Interviewer: A phenylalanine on a helix of our target, dephospho-CoA kinase, offers an aromatic ring in a site rich in charged side chains.

The target sequence is: MTGSSTARPTNSGPASGPDAPQTLLVGLTGGIASGKSAVSARMAERGALVIDADVLSRYALQPGGAALAEVVEAFGESVLQPDGALDRAALGAVVFGDPKDRERLNRIVHPRVRQQARALRERAEPGSIIVEDIPLLVETGQSDRFDVVVVVRAPQKERIRRIVEDRDSTEADARARIEAQATDAQRVAAADVVLDNSGTLEELHDQVDDLMDRLLRPDRGGLAG

The starting 80-residue minibinder is: SIEEIFDELPDLPSEIRALARYFYSELEDAKRKNMEDKFGDVMFDAGLRFSRLLEEKGFPPEESDKLYEVLAKIYEYVTS

Predicted complex (target, then binder):
Amino acid sequence: MTGSSTARPTNSGPASGPDAPQTLLVGLTGGIASGKSAVSARMAERGALVIDADVLSRYALQPGGAALAEVVEAFGESVLQPDGALDRAALGAVVFGDPKDRERLNRIVHPRVRQQARALRERAEPGSIIVEDIPLLVETGQSDRFDVVVVVRAPQKERIRRIVEDRDSTEADARARIEAQATDAQRVAAADVVLDNSGTLEELHDQVDDLMDRLLRPDRGGLAG
Amino acid sequence: SIEEIFDELPDLPSEIRALARYFYSELEDAKRKNMEDKFGDVMFDAGLRFSRLLEEKGFPPEESDKLYEVLAKIYEYVTS
């Protein structure tokens, strides 16, 4: 127990007192052709910080960065483009062929991606909403990492239609792609919130806006249902 | 066929199988869009992202090598 009486500067950092609302971590997922990207874009427009693992990995390996320097030391300058940026195809070809090279690369990159993600969350304003878009969130068992799991759902008929219209796909191919992923029932069982993309984009945006309004309220515990 | 690849790997953990099927879909999409210059990017990004997800789920390295084995077979199947 200390009775500190030391005078301090007025502001030493963001609001972090015991009454500050906590940053909310949202996992966003949905099946193929469900419209998940439209949801994430709208959440970002409404103030959510959307974290994309591919973006973080590319940032970690940016020119002039320590991670890229370590990659060059480990793999040689042949993995660089003429302008000094990473040649992703060249590095990919090296690591796919050799388990030791894969492990070496991962030991350089994974800690930095984790560090960047942590830094973003720590710098976010109290009460912020951080969204992680994770491929196959349900299938890879990632649900328990999040305060709220949001699932984007669309009718299977609409998903089939969207996949078929993406050229050179048959209805049989579309069904196979859908069936290779978790079922809607499995996703809904993991979800705290389900967004329904069976109508217009405006109707989907209205659901996202309502969700964001609810997530930003002081009583976030009322999100069930 | 793509199913023959999975049949050759009957002990593949379900998480790795799901990630592999996702990779196949992304690579096929790039092929359909005549974006063969993106195959290396798709492969690199899949390797980094998926290995991190498996690491976070607690997969030991030897189980994670099964990911790269199946990704390589899929890559060769689609690009050949």

How do they meet?

Designer: That ring is the target's Phe96, which meets binder helices 3 and 4. Helix 3 runs across the site, while helix 2 reaches the target's loop around Thr140. All structures and binding outcomes here are computed, not measured.

Interviewer: Call the best design so far the parent. Is the interaction likely to be reinforced by the binder mutations S14D+Y68F?

Designer: No, likely left as is, so the parent stays. Without its hydroxyl, binder residue 68 still rests on the target's Phe96 and Arg102 and adds Val95, suggesting the hydroxyl is dispensable. Asp14 only grazes the target's Glu139.

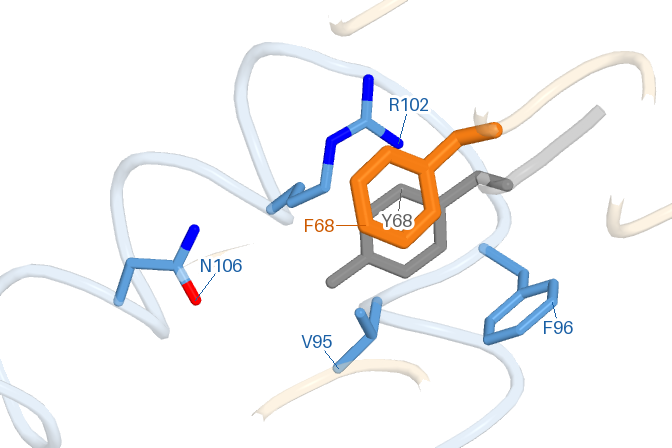
Y68F near target Val95, Phe96 and Arg102, with the old side chain gray, the new one orange and target residues blue. Here and below, any dashes link polar atoms that lie close in one sampled model; some don't hold up in repeat predictions, and the text doesn't count them.

Interviewer: Would D41N+L48H make it bind any differently?

Designer: Yes, far more weakly, by prediction. The parent's Asp41 lies against target Arg88, and its Leu48 against target Leu105 and Val109. The variant cannot be placed reliably, though polar histidine plausibly suits that hydrophobic patch poorly.

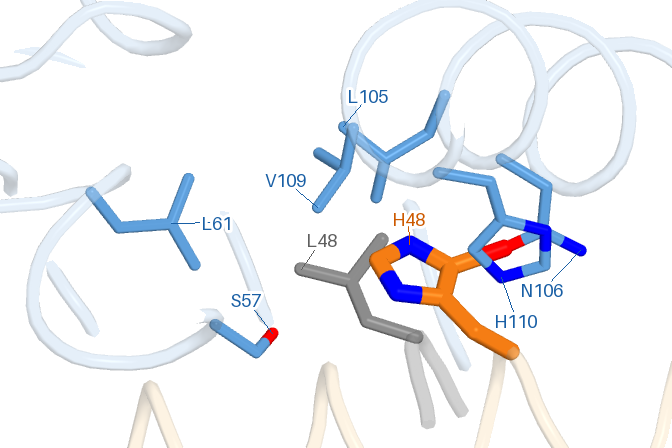
L48H near target Leu105 and Val109.

Interviewer: Tell me whether L48A+K57R gains or loses affinity.

Designer: It loses a great deal of predicted affinity. Binder Arg57 adds a salt bridge to target Asp144, but Ala48 gives up the target's Leu105 and Val109, merely brushing His110. The lost packing probably outweighs the new charge pair.

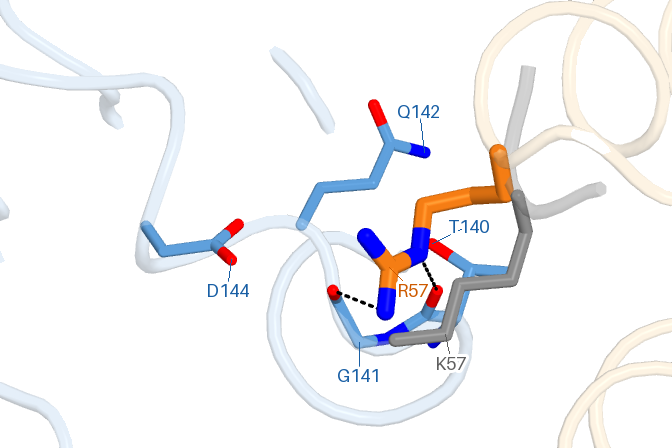
K57R near target Thr140, Gly141 and Asp144.

Interviewer: Does R52K+E55Y outperform the parent?

Designer: No, it is predicted to underperform badly. On the parent's helix 3, Arg52 lies against target His110 and Val113, while Glu55 hydrogen-bonds to that histidine and pairs with target Arg114. Tyrosine cannot supply that negative charge, but with no dependable structure the cause is uncertain.

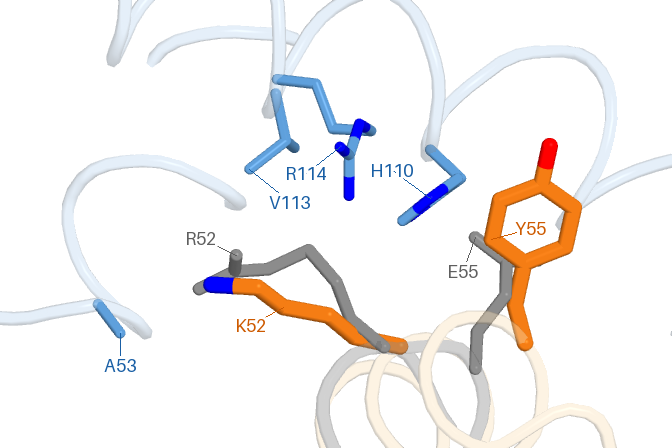
R52K+E55Y near target His110, Val113 and Arg114.

Interviewer: Is binding preserved, improved or reduced following G47T+E56N?

Designer: Improved, in the prediction, and this becomes the parent. Binder Gly47 has no steady contact, whereas threonine reaches target Val95 and Arg102, perhaps filling a gap. Asn56 trades a salt bridge with target Arg145 for packing, and binder Asp45 loses its bridge to target Arg58. Neither mutation can be credited alone.

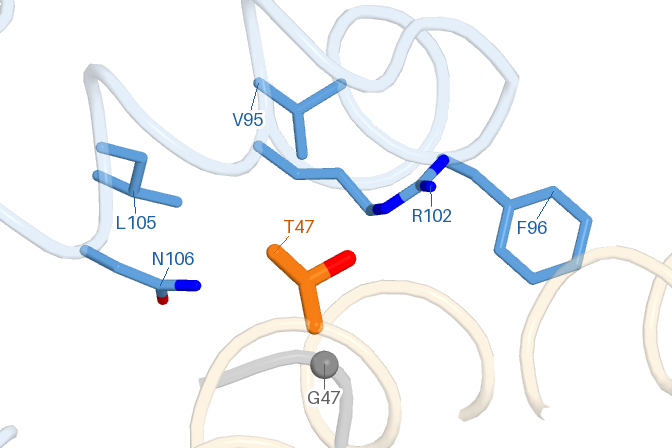
G47T near target Val95 and Arg102.

Interviewer: Does K33Q+R49V+E55D do anything to binding at all?

Designer: Yes, it sharply weakens predicted binding, leaving no trustworthy placement. The parent's Lys33, Arg49 and Glu55 form salt bridges with target Asp166, Asp54 and Arg114, respectively. Removing the positive charges and shortening the acid could disrupt those pairs.

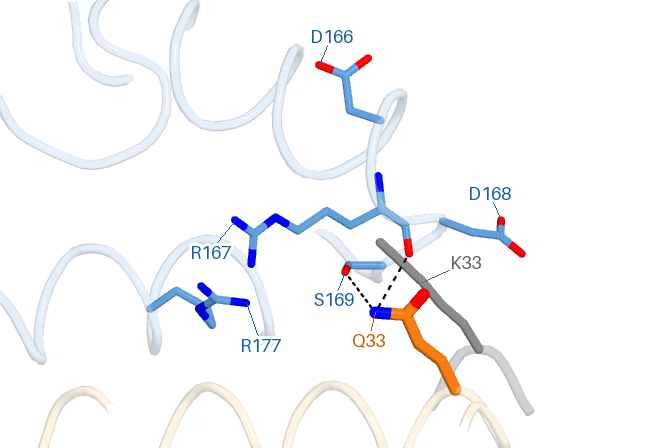
K33Q near target Asp166, Asp168 and Arg177.

Interviewer: Is M43I+R52H likely to reinforce the interaction?

Designer: No, it likely undermines it. Binder Ile43 keeps target Phe96 and adds Gly92, but His52 lacks arginine's salt bridge to target Asp54. Binder Ser51 also loses its hydrogen bond to target His110. These polar losses may explain the decline.

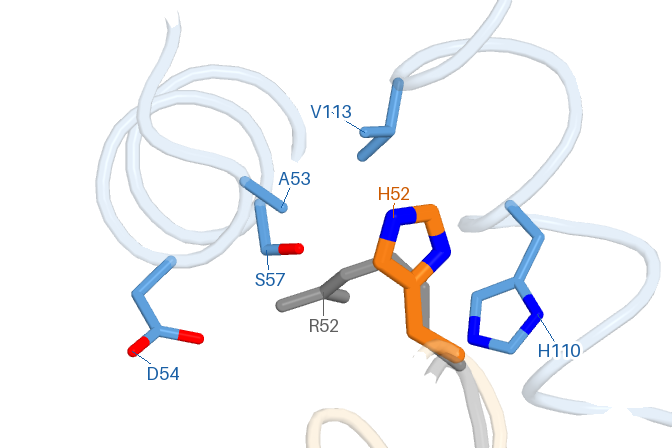
R52H near target Ala53, Asp54 and His110.

Interviewer: Would G40S+F50V bind any differently from the parent?

Designer: Yes, much more weakly, as modelled. Ser40 presses on target Arg88 and Ala89, while Val50 loses a faint touch on target Leu136. Binder Phe44 and Thr47 lose target Gly92 and Val95, respectively, so bulk at position 40 may unseat helix 3.

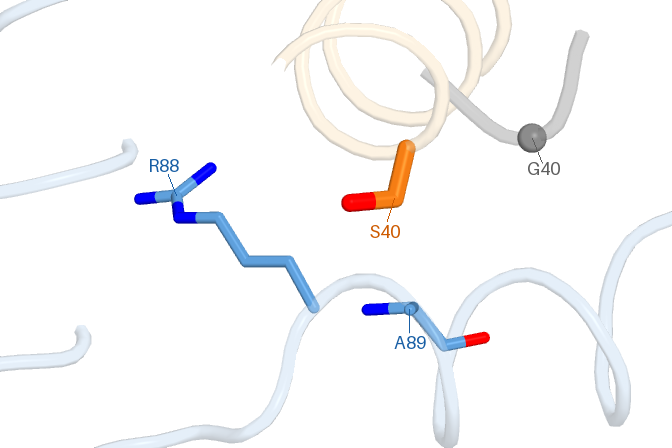
G40S near target Arg88 and Ala89.

Interviewer: Does L53I+Y68F gain or lose affinity?

Designer: Neither; predicted affinity is about unchanged, and the parent stays. Ile53 keeps target Thr140 but loses Leu136 and a backbone hydrogen bond to Gln142. Binder Phe68 picks up target Phe96, so gains and losses may cancel.

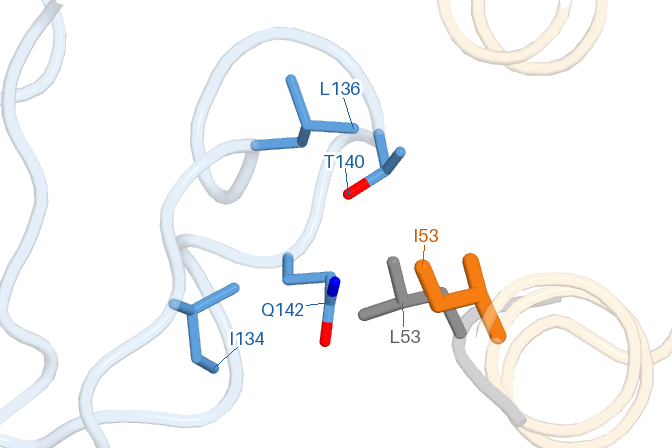
L53I near target Leu136, Thr140 and Gln142.

Interviewer: Is it fair to say E15T+G40I+F44E outperforms the parent?

Designer: No, its computed binding is far poorer, and its position is uncertain. The parent's Phe44 nestles among target Leu61, Leu86, Arg88, Leu91 and Gly92. Putting a charge in that largely greasy pocket is probably costly, and binder Ile40 may add crowding.

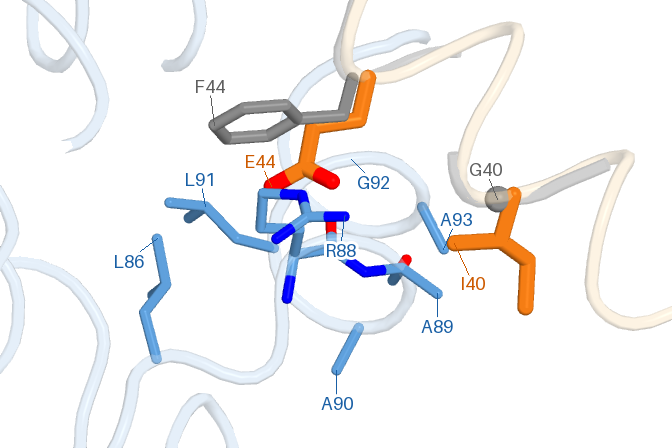
G40I+F44E laid onto the parent's pose, near target Leu86, Arg88 and Leu91.

Interviewer: Following S14R+L48G, is binding preserved, improved or reduced?

Designer: Greatly reduced, by prediction. Binder Arg14 finds no steady partner, and Gly48 has no side chain to cover target Leu105 and Val109. Glycine may also loosen helix 3. Elsewhere, binder Glu26 loses its salt bridge to target Arg177.

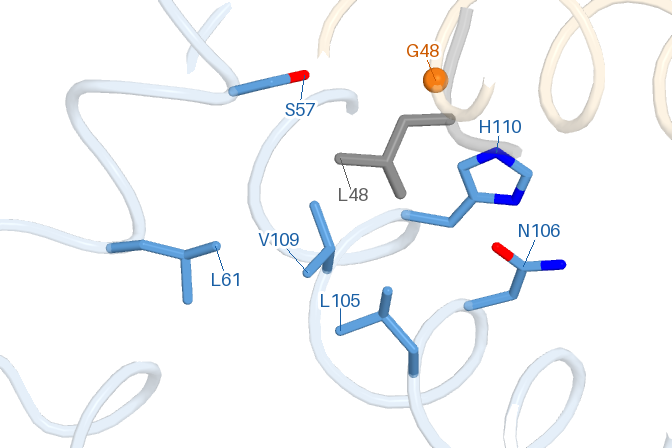
L48G near target Leu105, Val109 and His110.

Interviewer: Does M35K+D41E do anything to binding?

Designer: Yes, it strengthens predicted binding and becomes the parent. Binder Asp41 only skims target Arg88 and Ala89, while the longer glutamate settles against that alanine. Binder loop residue 35 has no steady contact either way. Extra reach may help, but the mutations are not tested separately.

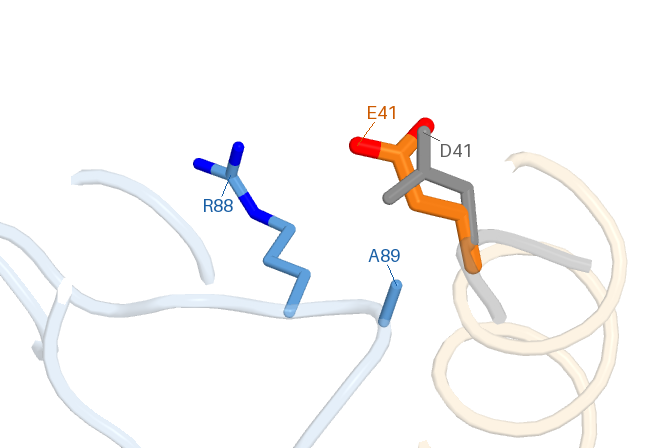
D41E near target Arg88 and Ala89.

Interviewer: Is the interaction likely to be reinforced by L19N+D29W+R52Y?

Designer: No, likely severely undermined, with no convincing arrangement of the complex. The parent's Leu19 rests on target Thr140, and its Asp29 and Arg52 pair with target Arg177 and Asp54. Neutral aromatic rings cannot replace those salt bridges, which may account for the loss.

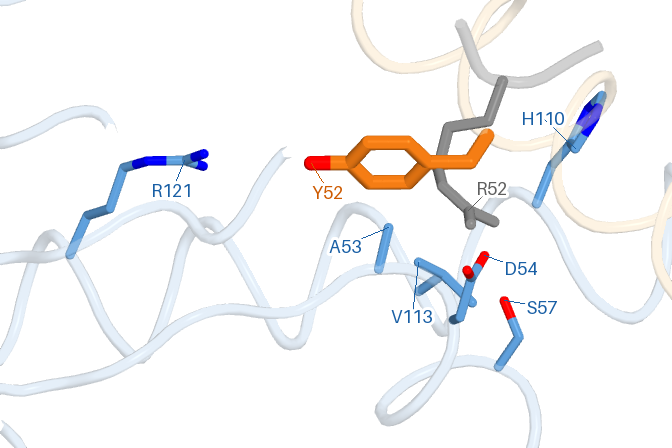
R52Y near target Ala53, Asp54 and Ser57.

Interviewer: Would F23D+G40N+L48M change how it binds?

Designer: Yes, it is expected to bind far more weakly. Binder residue 23 leaves target Phe96 for Ile32 and Arg167. Binder Met48 keeps target Val109 but loses Leu105, and binder Asn40 presses on target Ala89 and Ala93. The whole binder shifts, obscuring each mutation's part.

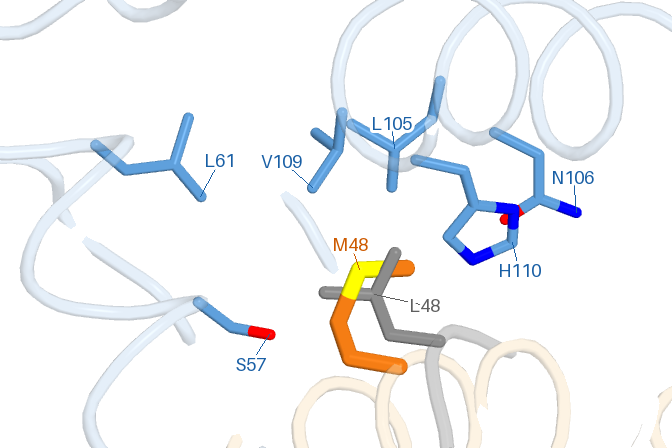
L48M near target Ser57, Leu105 and Val109.

Interviewer: Tell me whether R52I+L53F+Y68F gains or loses affinity.

Designer: It loses heavily, in the prediction. Ile52 touches target His110 but forfeits the salt bridge to Asp54 and hydrogen bond to Ser57. Binder Phe53 loses the backbone hydrogen bond to target Gln142. Y68F appears in neutral variants, so suspicion falls on the other two.

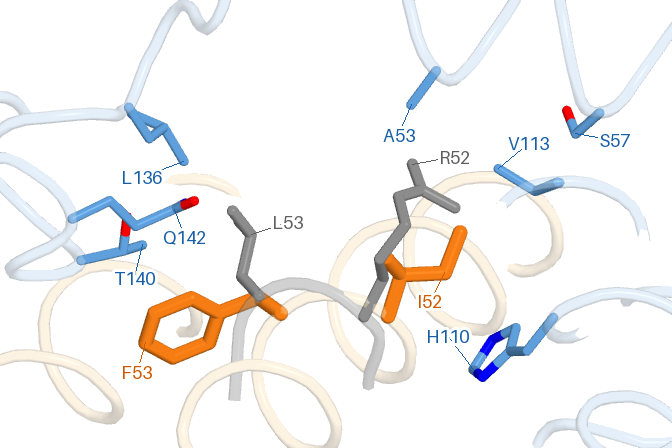
R52I+L53F near target His110, Thr140 and Gln142.

Interviewer: Does E15T+A18N+M43Q outperform the parent?

Designer: Yes, it is predicted to, and it becomes the parent. On helix 2, Asn18 keeps alanine's packing on target Glu139 and adds a hydrogen bond to its backbone. Thr15 still meets target Thr140, and Gln43 keeps target Gly92 and Phe96 while losing Ala93. The new bond is a plausible contributor, though not isolated.

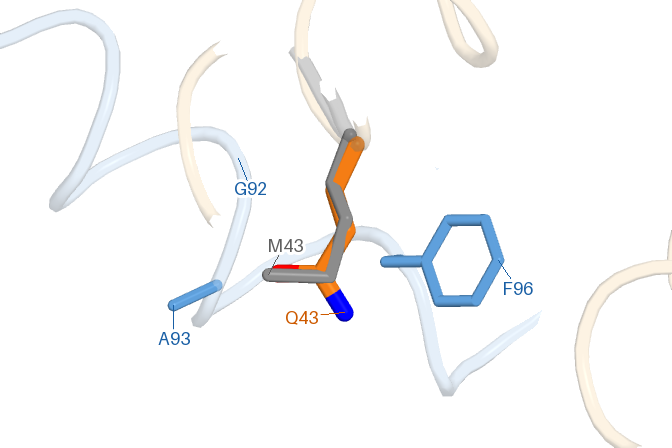
M43Q near target Gly92, Ala93 and Phe96.

Interviewer: Is binding preserved, improved or reduced with P13S+D65N?

Designer: Preserved, as computed, so the parent stays. Binder loop residue 13 has no steady contact before or after, and Asn65 gives up only a glancing touch on target Arg102.

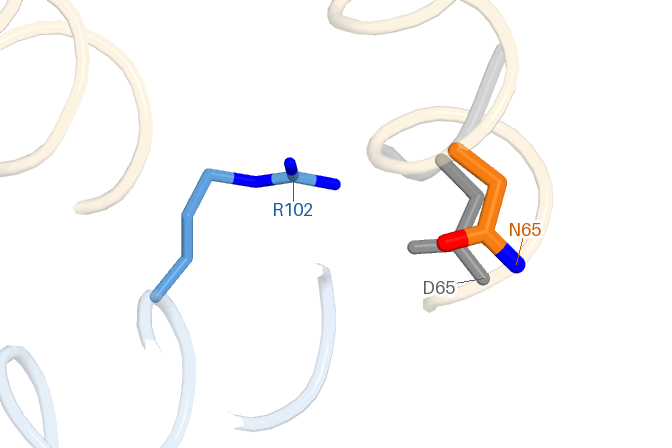
D65N near target Arg102.

Interviewer: Does P61Q+D65N do anything to binding at all?

Designer: Not really; it is predicted to be neutral and is not kept. On helix 4, Gln61 and Asn65 merely brush the target's Glu103 and Arg102, probably too lightly to matter.

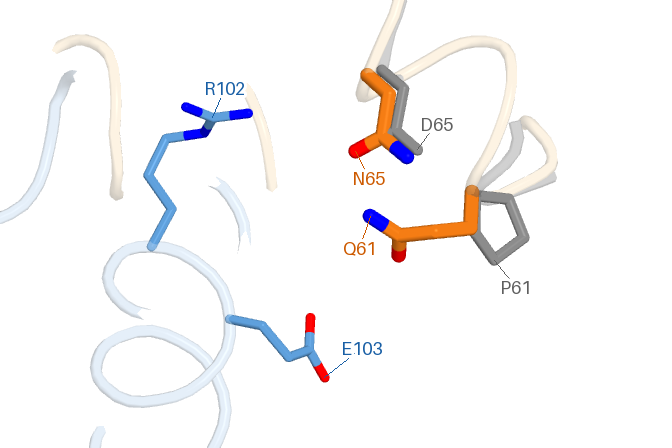
P61Q+D65N near target Arg102 and Glu103.

Interviewer: Which design comes out best overall?

Designer: The one carrying E15T+A18N+M35K+D41E+M43Q+G47T+E56N. It is predicted to bind far better than the start, with a confidently modelled interface.

Its sequence is: SIEEIFDELPDLPSTIRNLARYFYSELEDAKRKNKEDKFGEVQFDATLRFSRLLENKGFPPEESDKLYEVLAKIYEYVTS

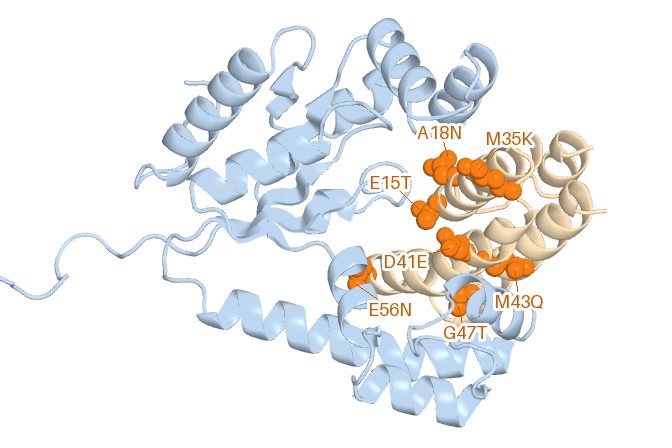
The final complex, with the target pale blue, the binder pale orange and side chains that differ from the start as orange spheres.

Interviewer: What does this target want from a binder?

Designer: The predictions favor a hydrophobic center on helix 3: Phe44 in the target's leucine-lined pocket, Leu48 on target Leu105 and Val109, and compact Thr47 against target Val95. Binder Phe23, Gln43 and Leu71 gather around target Phe96.

Around that center, they favor complementary charges: binder Arg49 and Arg52 with target Asp54, Glu55 with target Arg114, Glu41 with target Arg88, and Glu26 and Asp29 with target Arg177. Binder Ser51 and Asn18 supply hydrogen bonds.

They disfavor variants that replace binder Leu48 or Arg52, even conservatively, enlarge Gly40, or put a charge at position 44. Every variant combines mutations, so these preferences remain inferences.